# Designing a nanobody against a bacterial DUF3365 domain-containing protein

Target, a bacterial DUF3365 domain-containing protein: MRSLVLCTAMLAAGGALAQDIDALKLDTREQALPVLPKVVKMMQDTVADKGVAGAIPVCKEKAPALLKARAEELGWTMRRVSLKTRNPERGTPDAWETAQLTSFDLRAAAGEPATALEVGEVVTQADGKRLFRYMRAIPVGDVCLSCHGDPADIAPELKAELAKSYPQDRATGYAKGQIRGALSVERPL

Starting nanobody (the binder), numbered sequentially along the chain: QVQLVESGGGLAQAGGSLRLSCAASGRISDDYIMAWFRQPPGKEREFVAAGTWSLGVTYYADSVKGRFTISRDNAKNTVYLQMNSLKPEDTAVYYCAARKYPPGSTSKRYDYWGQGTQVTVSS

The predicted pose of the binder on its target:
Amino acid sequence: MRSLVLCTAMLAAGGALAQDIDALKLDTREQALPVLPKVVKMMQDTVADKGVAGAIPVCKEKAPALLKARAEELGWTMRRVSLKTRNPERGTPDAWETAQLTSFDLRAAAGEPATALEVGEVVTQADGKRLFRYMRAIPVGDVCLSCHGDPADIAPELKAELAKSYPQDRATGYAKGQIRGALSVERPL
Amino acid sequence: QVQLVESGGGLAQAGGSLRLSCAASGRISDDYIMAWFRQPPGKEREFVAAGTWSLGVTYYADSVKGRFTISRDNAKNTVYLQMNSLKPEDTAVYYCAARKYPPGSTSKRYDYWGQGTQVTVSS
């Protein structure tokens, strides 16, 4: 009774936390975003071992695996989405994600720092169950421009490997500080 | 190739309302962003509101959120700014602007601008 009541009270309190969007955004950010430095470190280590071009096929498989592993630990889903996908099978936004990515662009153009852009929303599914959807913008850093910058500035051997690994790639032409895409998270409430 | 003409400015009292219009000529498509900016006396131009042409996505400056609403009449190729609960600090020249929407851009630059319409809110 006491343990079941505590578990039930915590689930009911989870429902109350679901109505507090700021608290849900904070908790989701703190649990999810630390995976991104791990992806960056894996990419840097792979580049150090295999060079920039040689790293592309290795990172193609390992980056989504890191996101999946963190999501499984949390009981959530995580993926990176973009309006200009490198891998359309993994990165194509749904309608809600498309609207949020567009909103990030409007907010950044109005002066909000791209490094702080996030959004969260509670969604009620057809069966009455609730999800919290969260997105955080991923801005382009200097290291990202090797593969995401102006096509004229991407090394020819890098272009060849990008075309091989990502034959539908649209993710070039970015400048530092532009929004490459977003981390998209869904968590049950 | 887009021309924008604002209208509907004028004098209002605090707490009152005005509706600004931005008539667009030329072809505007769903890949355009429409925006309203304003320039208060003696200050730099500042962002007010923006939306995709369809208005499926909109965004408002904090200072006007809840008081101003952007809307559109597709048949008239016109974007509106409904301005409610006006305050003296809303006094400014209001500009309509448009640009094509390149995804991921953080640019504040707009390609097409109207000439502006004066809004004056007295206390």
């Amino acid at each position: 009774m006491r343990s079941l009541v505590l578990c039930t009270a915590m689930l009911a309190a989870g429902g109350a936390l679901a109505q507090d969007i700021d608290a849900l955004k904070l908790d989701t950010r703190e649990q999810a975003l630390p995976v991104l430095p791990k992806v960056v470190k894996m990419m840097q280590d792979t580049v150090a071992d295999k060079g920039v071009a040689g790293a592309i096929p290795v990172c193609k498989e390992k980056a989504p695996a890191l996101l999946k592993a963190r999501a499984e630990e949390l009981g959530w889903t995580m993926r990176r989405v973009s309006l200009k996908t490198r891998n359309p099978e993994r990165g194509t936004p749904d309608a809600w994600e498309t609207a949020q990515l567009t909103s990030f662009d409007l907010r950044a153009a109005a002066g909000e720092p791209a490094t702080a852009l996030e959004v969260g929303e509670v969604v009620t599914q057809a069966d009455g169950k609730r999800l919290f959807r969260y997105m955080r913008a991923i801005p382009v850093g200097d290291v990202c421009l090797s593969c995401h910058g102006d096509p004229a500035d991407i090394a020819p051997e890098l272009k060849a490997e990008l075309a091989k690994s990502y034959p539908q790639d649209r993710a070039t032409g970015y400048a530092k500080g532009q929004i490459r895409g977003a981390l998209s998270v869904e968590r049950p409430l | 190739q887009v021309q924008l003409v604002e209208s509907g400015g004028g004098l209002a009292q605090a707490g009152g309302s005005l509706r600004l219009s931005c008539a667009a000529s030329g072809r505007i498509s769903d890949d355009y962003i429409m925006a309203w900016f304003r320039q208060p006396p003696g200050k730099e131009r500042e962002f007010v509101a923006a939306g995709t042409w369809s208005l499926g996505v909109t965004y408002y400056a904090d200072s006007v959120k809840g008081r101003f609403t952007i809307s559109r009449d597709n048949a008239k190729n016109t974007v509106y700014l409904q301005m409610n609960s006006l305050k003296p600090e809303d006094t400014a020249v209001y500009y309509c602007a448009a640009r094509k929407y390149p995804p991921g851009s953080t640019s504040k630059r707009y390609d097409y601008w109207g000439q502006g319409t004066q809004v004056t809110v007295s206390s």

All structures and effects on binding were predicted computationally rather than measured.

## Trial 1

The binder's CDR3 received two substitutions, R to N at position 99 and S to E at position 107. Both original residues only grazed target A109.

The change was computed to be neutral, so the starting design remained the running best. E107 still grazed that alanine, while N99 made no steady contact. Such marginal contacts probably contributed little.

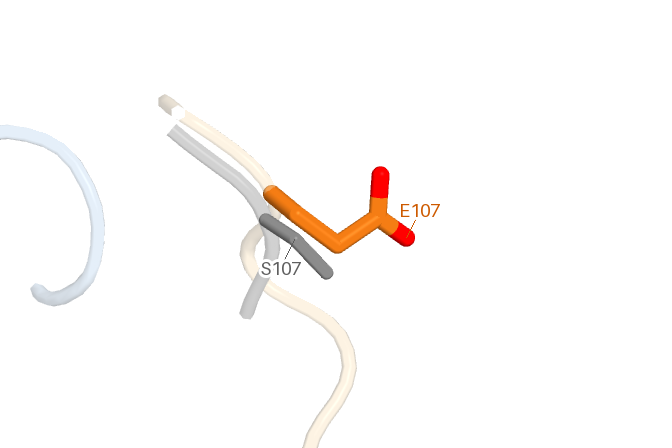
S to E at position 107, with the old side chain gray, the new one orange, and no target residues (blue elsewhere) near enough to draw. Dashes in these pictures mark polar contacts in a single prediction; the text follows the consensus of the predictions, so the two can differ.

## Trial 2

CDR3 was changed from P to L at position 103 and from S to R at position 107. The proline had rested against target L83 and K84, and the serine had brushed target A109.

This pair was computed to be unfavorable and was dropped. No reliable binding pose emerged. Losing proline's rigidity may have loosened the loop, although the arginine could also have been responsible.

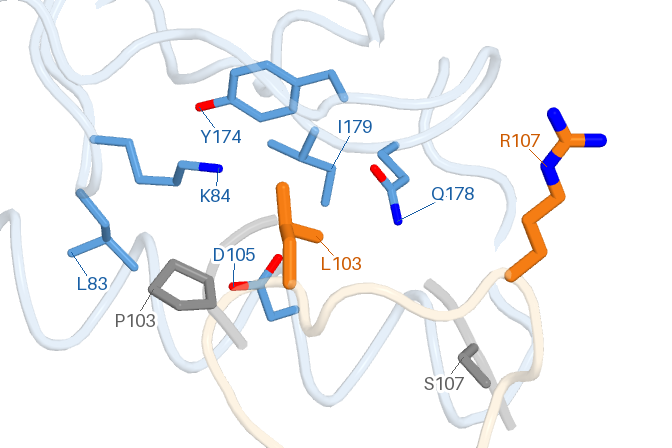
P to L at position 103 and S to R at position 107, with target L83, K84, D105 and I179.

## Trial 3

The substitutions were D to S at position 30 in CDR1 and R to L at position 99. The aspartate had no steady contact, and the arginine lay at the edge of target A109.

Computed to be favorable, this variant became the running best. S30 and L99 touched little more than their predecessors, but binder Y110 now packed against target A109. Any benefit was probably indirect and could not be assigned to either substitution.

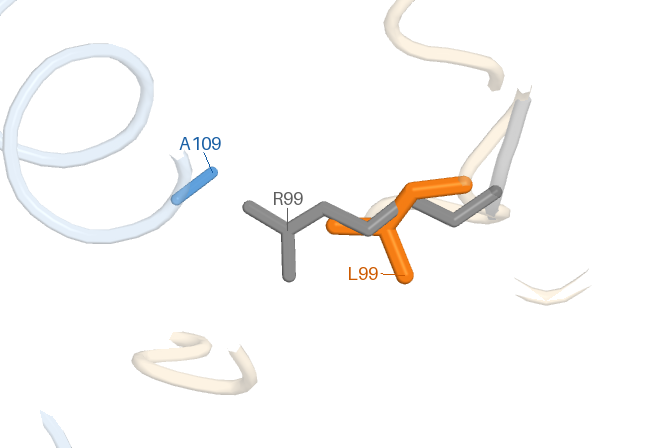
R to L at position 99 beside target A109, with the old binder overlaid on the new pose.

## Trial 4

Three consecutive CDR3 residues changed: S to A at position 105, T to N at position 106 and S to N at position 107. The threonine had packed against target A108, Q178 and I179, while the serines made only glancing contacts.

The result was computed to be unfavorable, and the running best stood. A105 met target G173 and N107 grazed target Q178, but N106 lost the threonine's packing. Binder P103 left target K84, and binder G104 lost its backbone hydrogen bonds to target D105 and I179, suggesting that the loop had shifted.

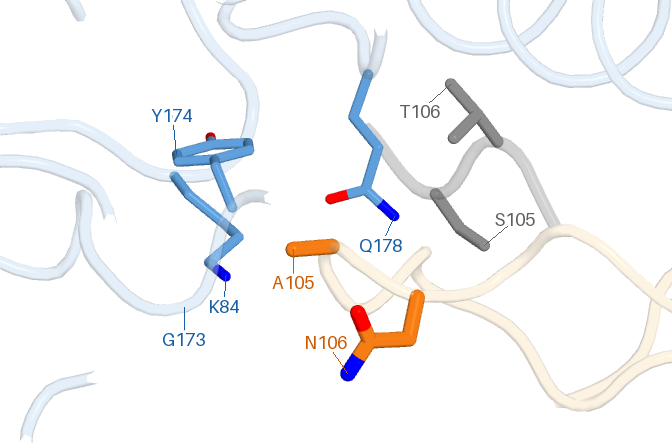
T to N at position 106 and S to A at position 105 near target K84, G173, Y174 and Q178, with the old binder overlaid on the new pose.

## Trial 5

This trial combined T to L at position 52 and L to V at position 55, in CDR2, with P to D at position 102 in CDR3. Only the threonine had touched the target, lightly, at T102 and L106.

The combination was computed to be favorable and became the running best. V55 now packed against target T102, L52 kept the light contacts and D102 made no steady contact, while binder V57 lost target L106. Nonpolar packing on the threonine's methyl group may have helped, but no substitution was tested alone.

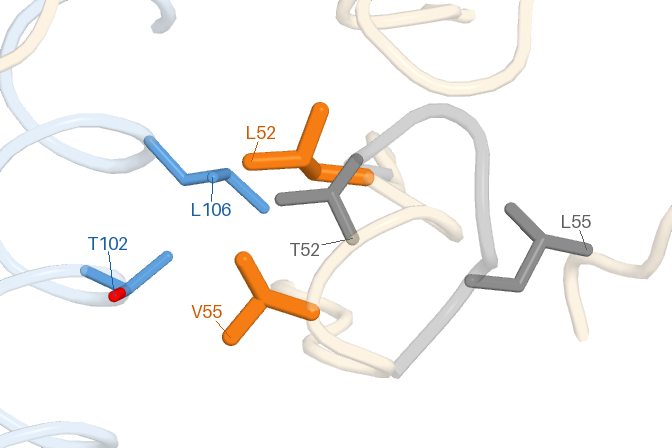
T to L at position 52 and L to V at position 55, with target T102 and L106.

## Trial 6

Next came V to F at position 55, D to N at position 102 and S to I at position 105. The valine had rested on target T102, the aspartate lacked steady contacts, and the serine skimmed target D105, A108 and Q178.

The computed effect was neutral, and none was kept. F55 reached target T98 as well as T102, N102 brushed target K84, and I105 lay against target G173, Y174 and Q178. Binder V57 traded target S103 for L106, and binder T106 lost target I179, so gains and losses may have canceled.

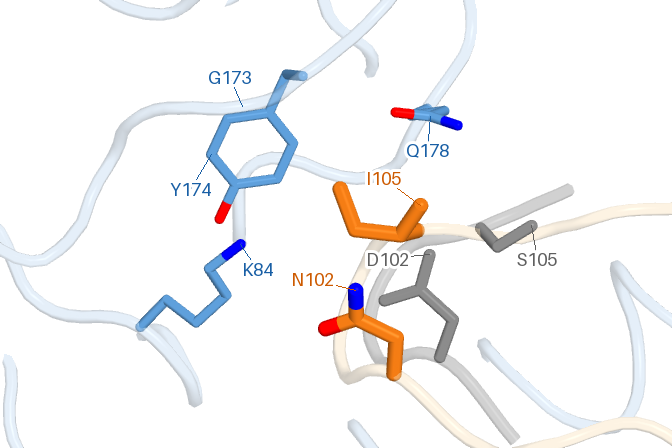
S to I at position 105 and D to N at position 102, with target K84, G173, Y174 and Q178.

## Trial 7

Three binder tyrosines were replaced: Y to W at position 59, Y to L at position 101 and Y to M at position 110. Y59, in CDR2, had covered target L106, R107 and A110 and hydrogen-bonded to E112. Y101 and Y110 had packed against and hydrogen-bonded to target D105 and the backbone of A109, respectively.

The set was computed to be strongly unfavorable and was discarded. The complex could not be placed with confidence. Tyrosine pairs a packing ring with a hydrogen-bonding hydroxyl, a combination that none of the replacements reproduced, though their individual costs remained unknown.

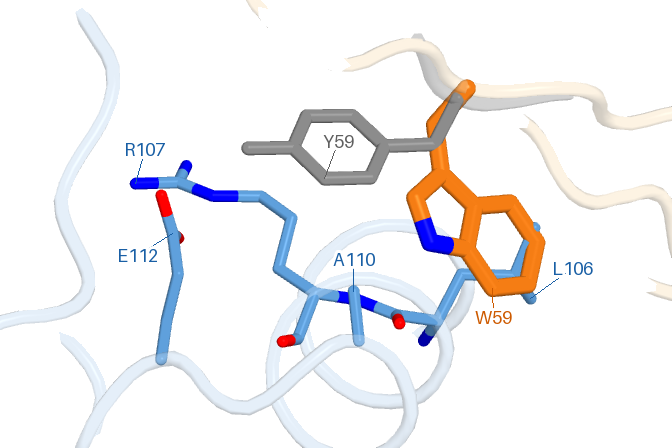
Y to W at position 59, overlaid on the earlier pose with target L106, R107, A110 and E112.

## Trial 8

The substitutions were V to G at position 57 and L to F at position 99. The valine had lain across target A99, T102 and S103, and the leucine had grazed target A109.

Together they were computed to be neutral, leaving the running best unchanged. G57 only brushed target L106, whereas F99 and binder I33 now packed against target A109. The new packing may have offset the missing valine.

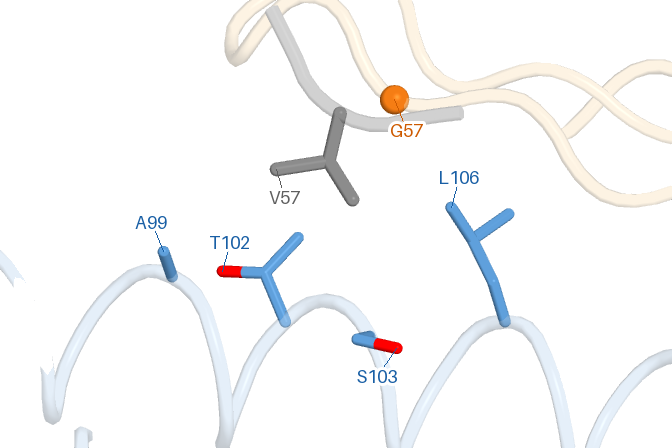
V to G at position 57, with target A99, T102, S103 and L106.

## Trial 9

This variant carried T to W at position 58 and G to R at position 104. The threonine had lightly touched target L106. The glycine's backbone had hydrogen-bonded to target D105 and to the backbone of I179.

The pair was rejected, having been computed to be unfavorable. W58 made no steady contact. R104 exchanged the glycine's bonds for a backbone bond to target Q178 and pressed against the like-charged target K84. Binder Y59 also lost target L106. Disturbed backbone pairing, perhaps with charge repulsion, was a plausible cause.

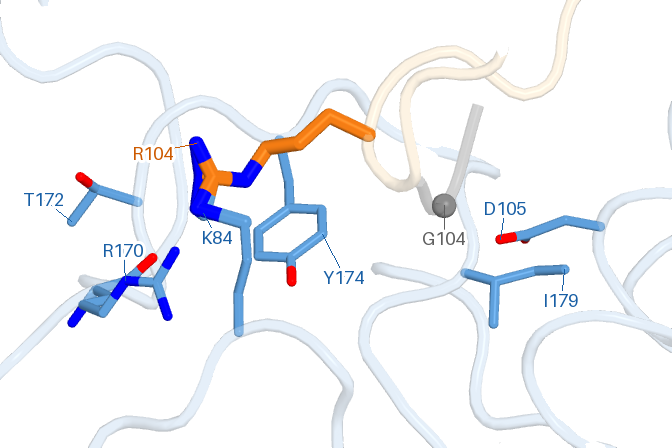
G to R at position 104, with target K84, D105, R170 and I179.

## Trial 10

Two side chains were shortened, by A to G at position 50 in CDR2 and L to S at position 99. The alanine had packed against target L106, and the leucine had skimmed target A109.

These substitutions were computed to be unfavorable and were not retained. Neither new residue held a contact, and binder Y110 lost its hydrogen bond to target A109. Although binder V57 regained target L106, removing the alanine's methyl group may have left a gap beside that leucine.

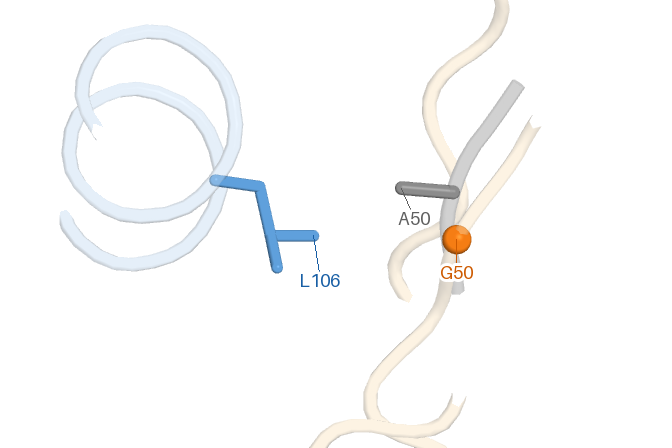
A to G at position 50, beside target L106.

## Trial 11

CDR3 received G to T at position 104 and Y to D at position 110. The glycine had bonded to target D105 and I179, and the tyrosine to target A109.

The computed effect was strongly unfavorable, so the running best stayed. No dependable pose was found. Branched threonine may not have fitted the glycine's place, and aspartate lacked the tyrosine's ring and reach.

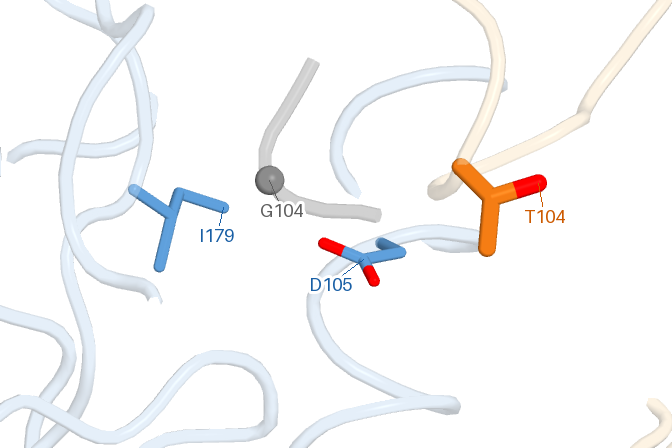
G to T at position 104, overlaid on the earlier pose with target D105 and I179.

## Trial 12

The changes were Y to S at position 59 and K to P at position 108. The tyrosine had spanned target L106, R107, A110 and E112, while the lysine, in CDR3, rested on target G111.

This variant was computed to be unfavorable and was set aside. P108 kept the lysine's contact, but S59 reached only target L106, and binder Y110 lost its hydrogen bond. Losing the ring and its bond to target E112 was the likelier explanation.

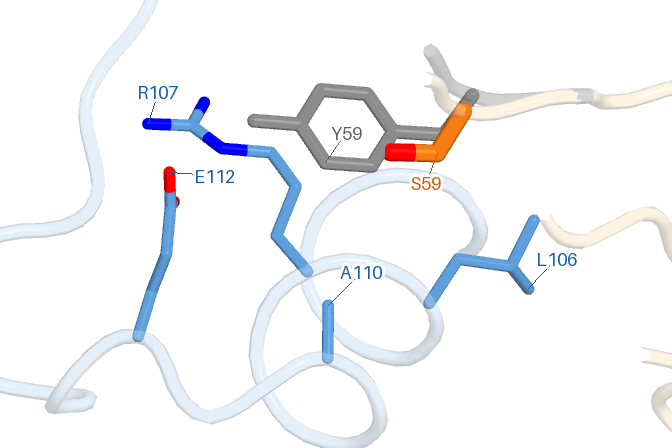
Y to S at position 59, with target L106, R107, A110 and E112.

## Trial 13

Here G to L at position 104 accompanied K to T at position 108. The glycine had held target D105 and I179 through its backbone, and the lysine had contacted target G111.

Computed to be strongly unfavorable, the pair went no further. L104 lay against target K84 without the backbone bonds, T108 moved to target A109, and binder T106 lost target A108 and I179. The added side chain at position 104 probably displaced the loop.

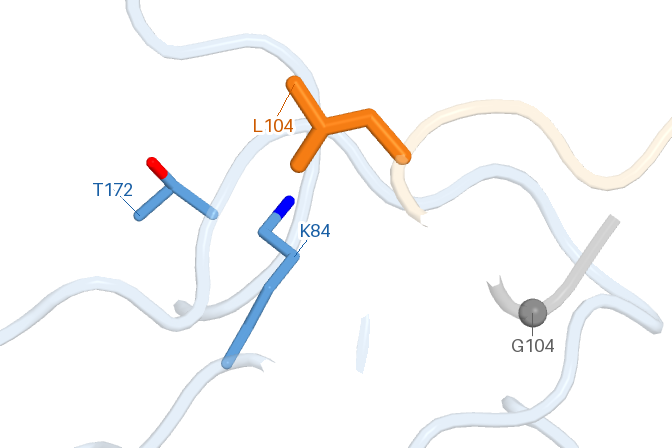
G to L at position 104 near target K84 and T172, with the old binder overlaid on the new pose.

## Trial 14

The same sites received G to N at position 104 and K to H at position 108, replacing the glycine bonded to target D105 and I179 and the lysine beside target G111.

The outcome was computed to be strongly unfavorable, and the running best was retained. N104 met target K84, H108 met target A109, and the backbone bonds and binder T106's packing on target A108 and I179 disappeared. Charged, nonpolar and polar replacements had all fared poorly at position 104, suggesting a need for glycine's size or flexibility, although each came with another substitution.

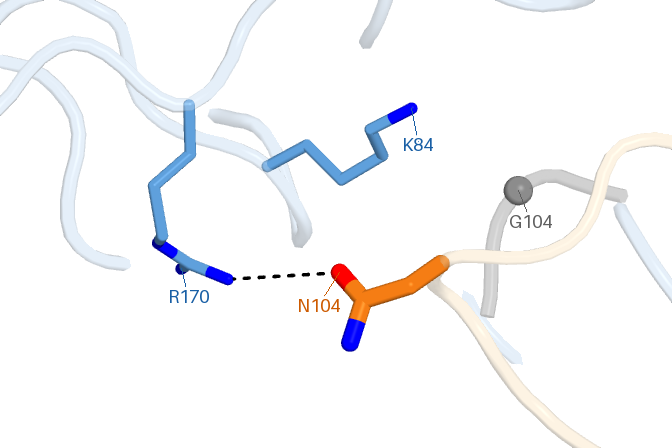
G to N at position 104 near target K84 and R170, with the old binder overlaid on the new pose.

## Trial 15

L to R at position 99 restored the starting residue, alongside S to N at position 105. The leucine had grazed target A109, and the serine target D105, A108 and Q178.

The pair was computed to be favorable and became the running best. R99 still grazed target A109, and N105 brushed target D105 and Q178. Binder T106 gained packing on target Q178, while binder Y110 lost its hydrogen bond. The loop may have settled more closely, but these small shifts did not clearly explain the gain.

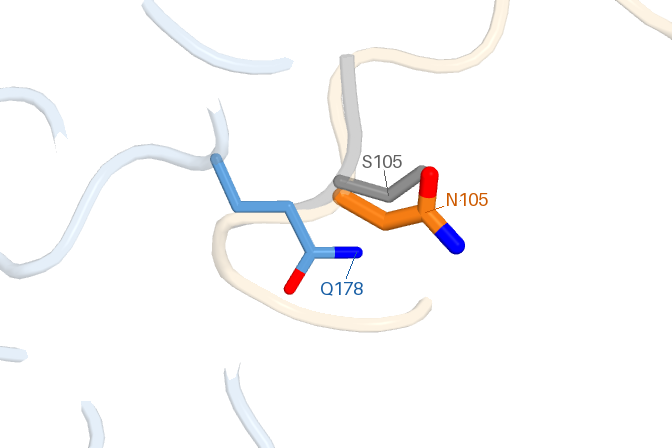
S to N at position 105, beside target Q178.

## Trial 16

The substitutions were I to L at position 33 in CDR1, V to I at position 57 and Y to D at position 101. The original residues had contacted, respectively, target L106, the target patch of A99, T102 and S103, and target D105.

The set was computed to be strongly unfavorable and was dropped. It yielded no trustworthy pose. Replacing a hydrogen-bond donor with a negative charge beside target D105 seemed more damaging than the two conservative changes, though it was not isolated.

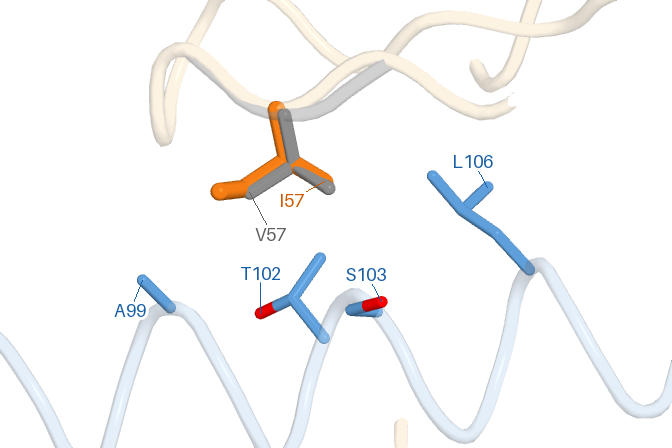
V to I at position 57, with target A99, T102, S103 and L106.

## The final design and what the target favors

The best design overall came from trial 15: QVQLVESGGGLAQAGGSLRLSCAASGRISSDYIMAWFRQPPGKEREFVAAGLWSVGVTYYADSVKGRFTISRDNAKNTVYLQMNSLKPEDTAVYYCAARKYDPGNTSKRYDYWGQGTQVTVSS

It retained D to S at position 30, T to L at position 52, L to V at position 55, P to D at position 102 and S to N at position 105. Its interface was predicted confidently and computed to be far more favorable than the starting one.

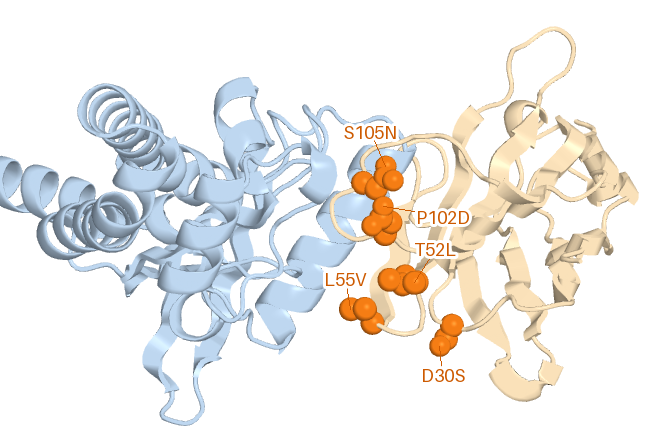
The final complex, with the target pale blue, the binder pale orange and side chains differing from the start as orange spheres.

The predictions favored nonpolar cover along the target's helix: binder L52, V55 and V57 around target T102, binder I33 and A50 at target L106, and framework F47 at target A110. They also favored tyrosines at binder positions 59 and 101, combining packing with hydrogen bonds to target E112 and D105.

In CDR3, they favored P103 against target L83, G104 bonding through its backbone to target D105 and I179, and T106 against target A108, Q178 and I179. Binder positions 99 and 105 accepted more varied side chains. The changes to avoid, on these predictions, were adding a side chain at position 104, removing the interface tyrosines, and placing like charges beside target K84 or D105.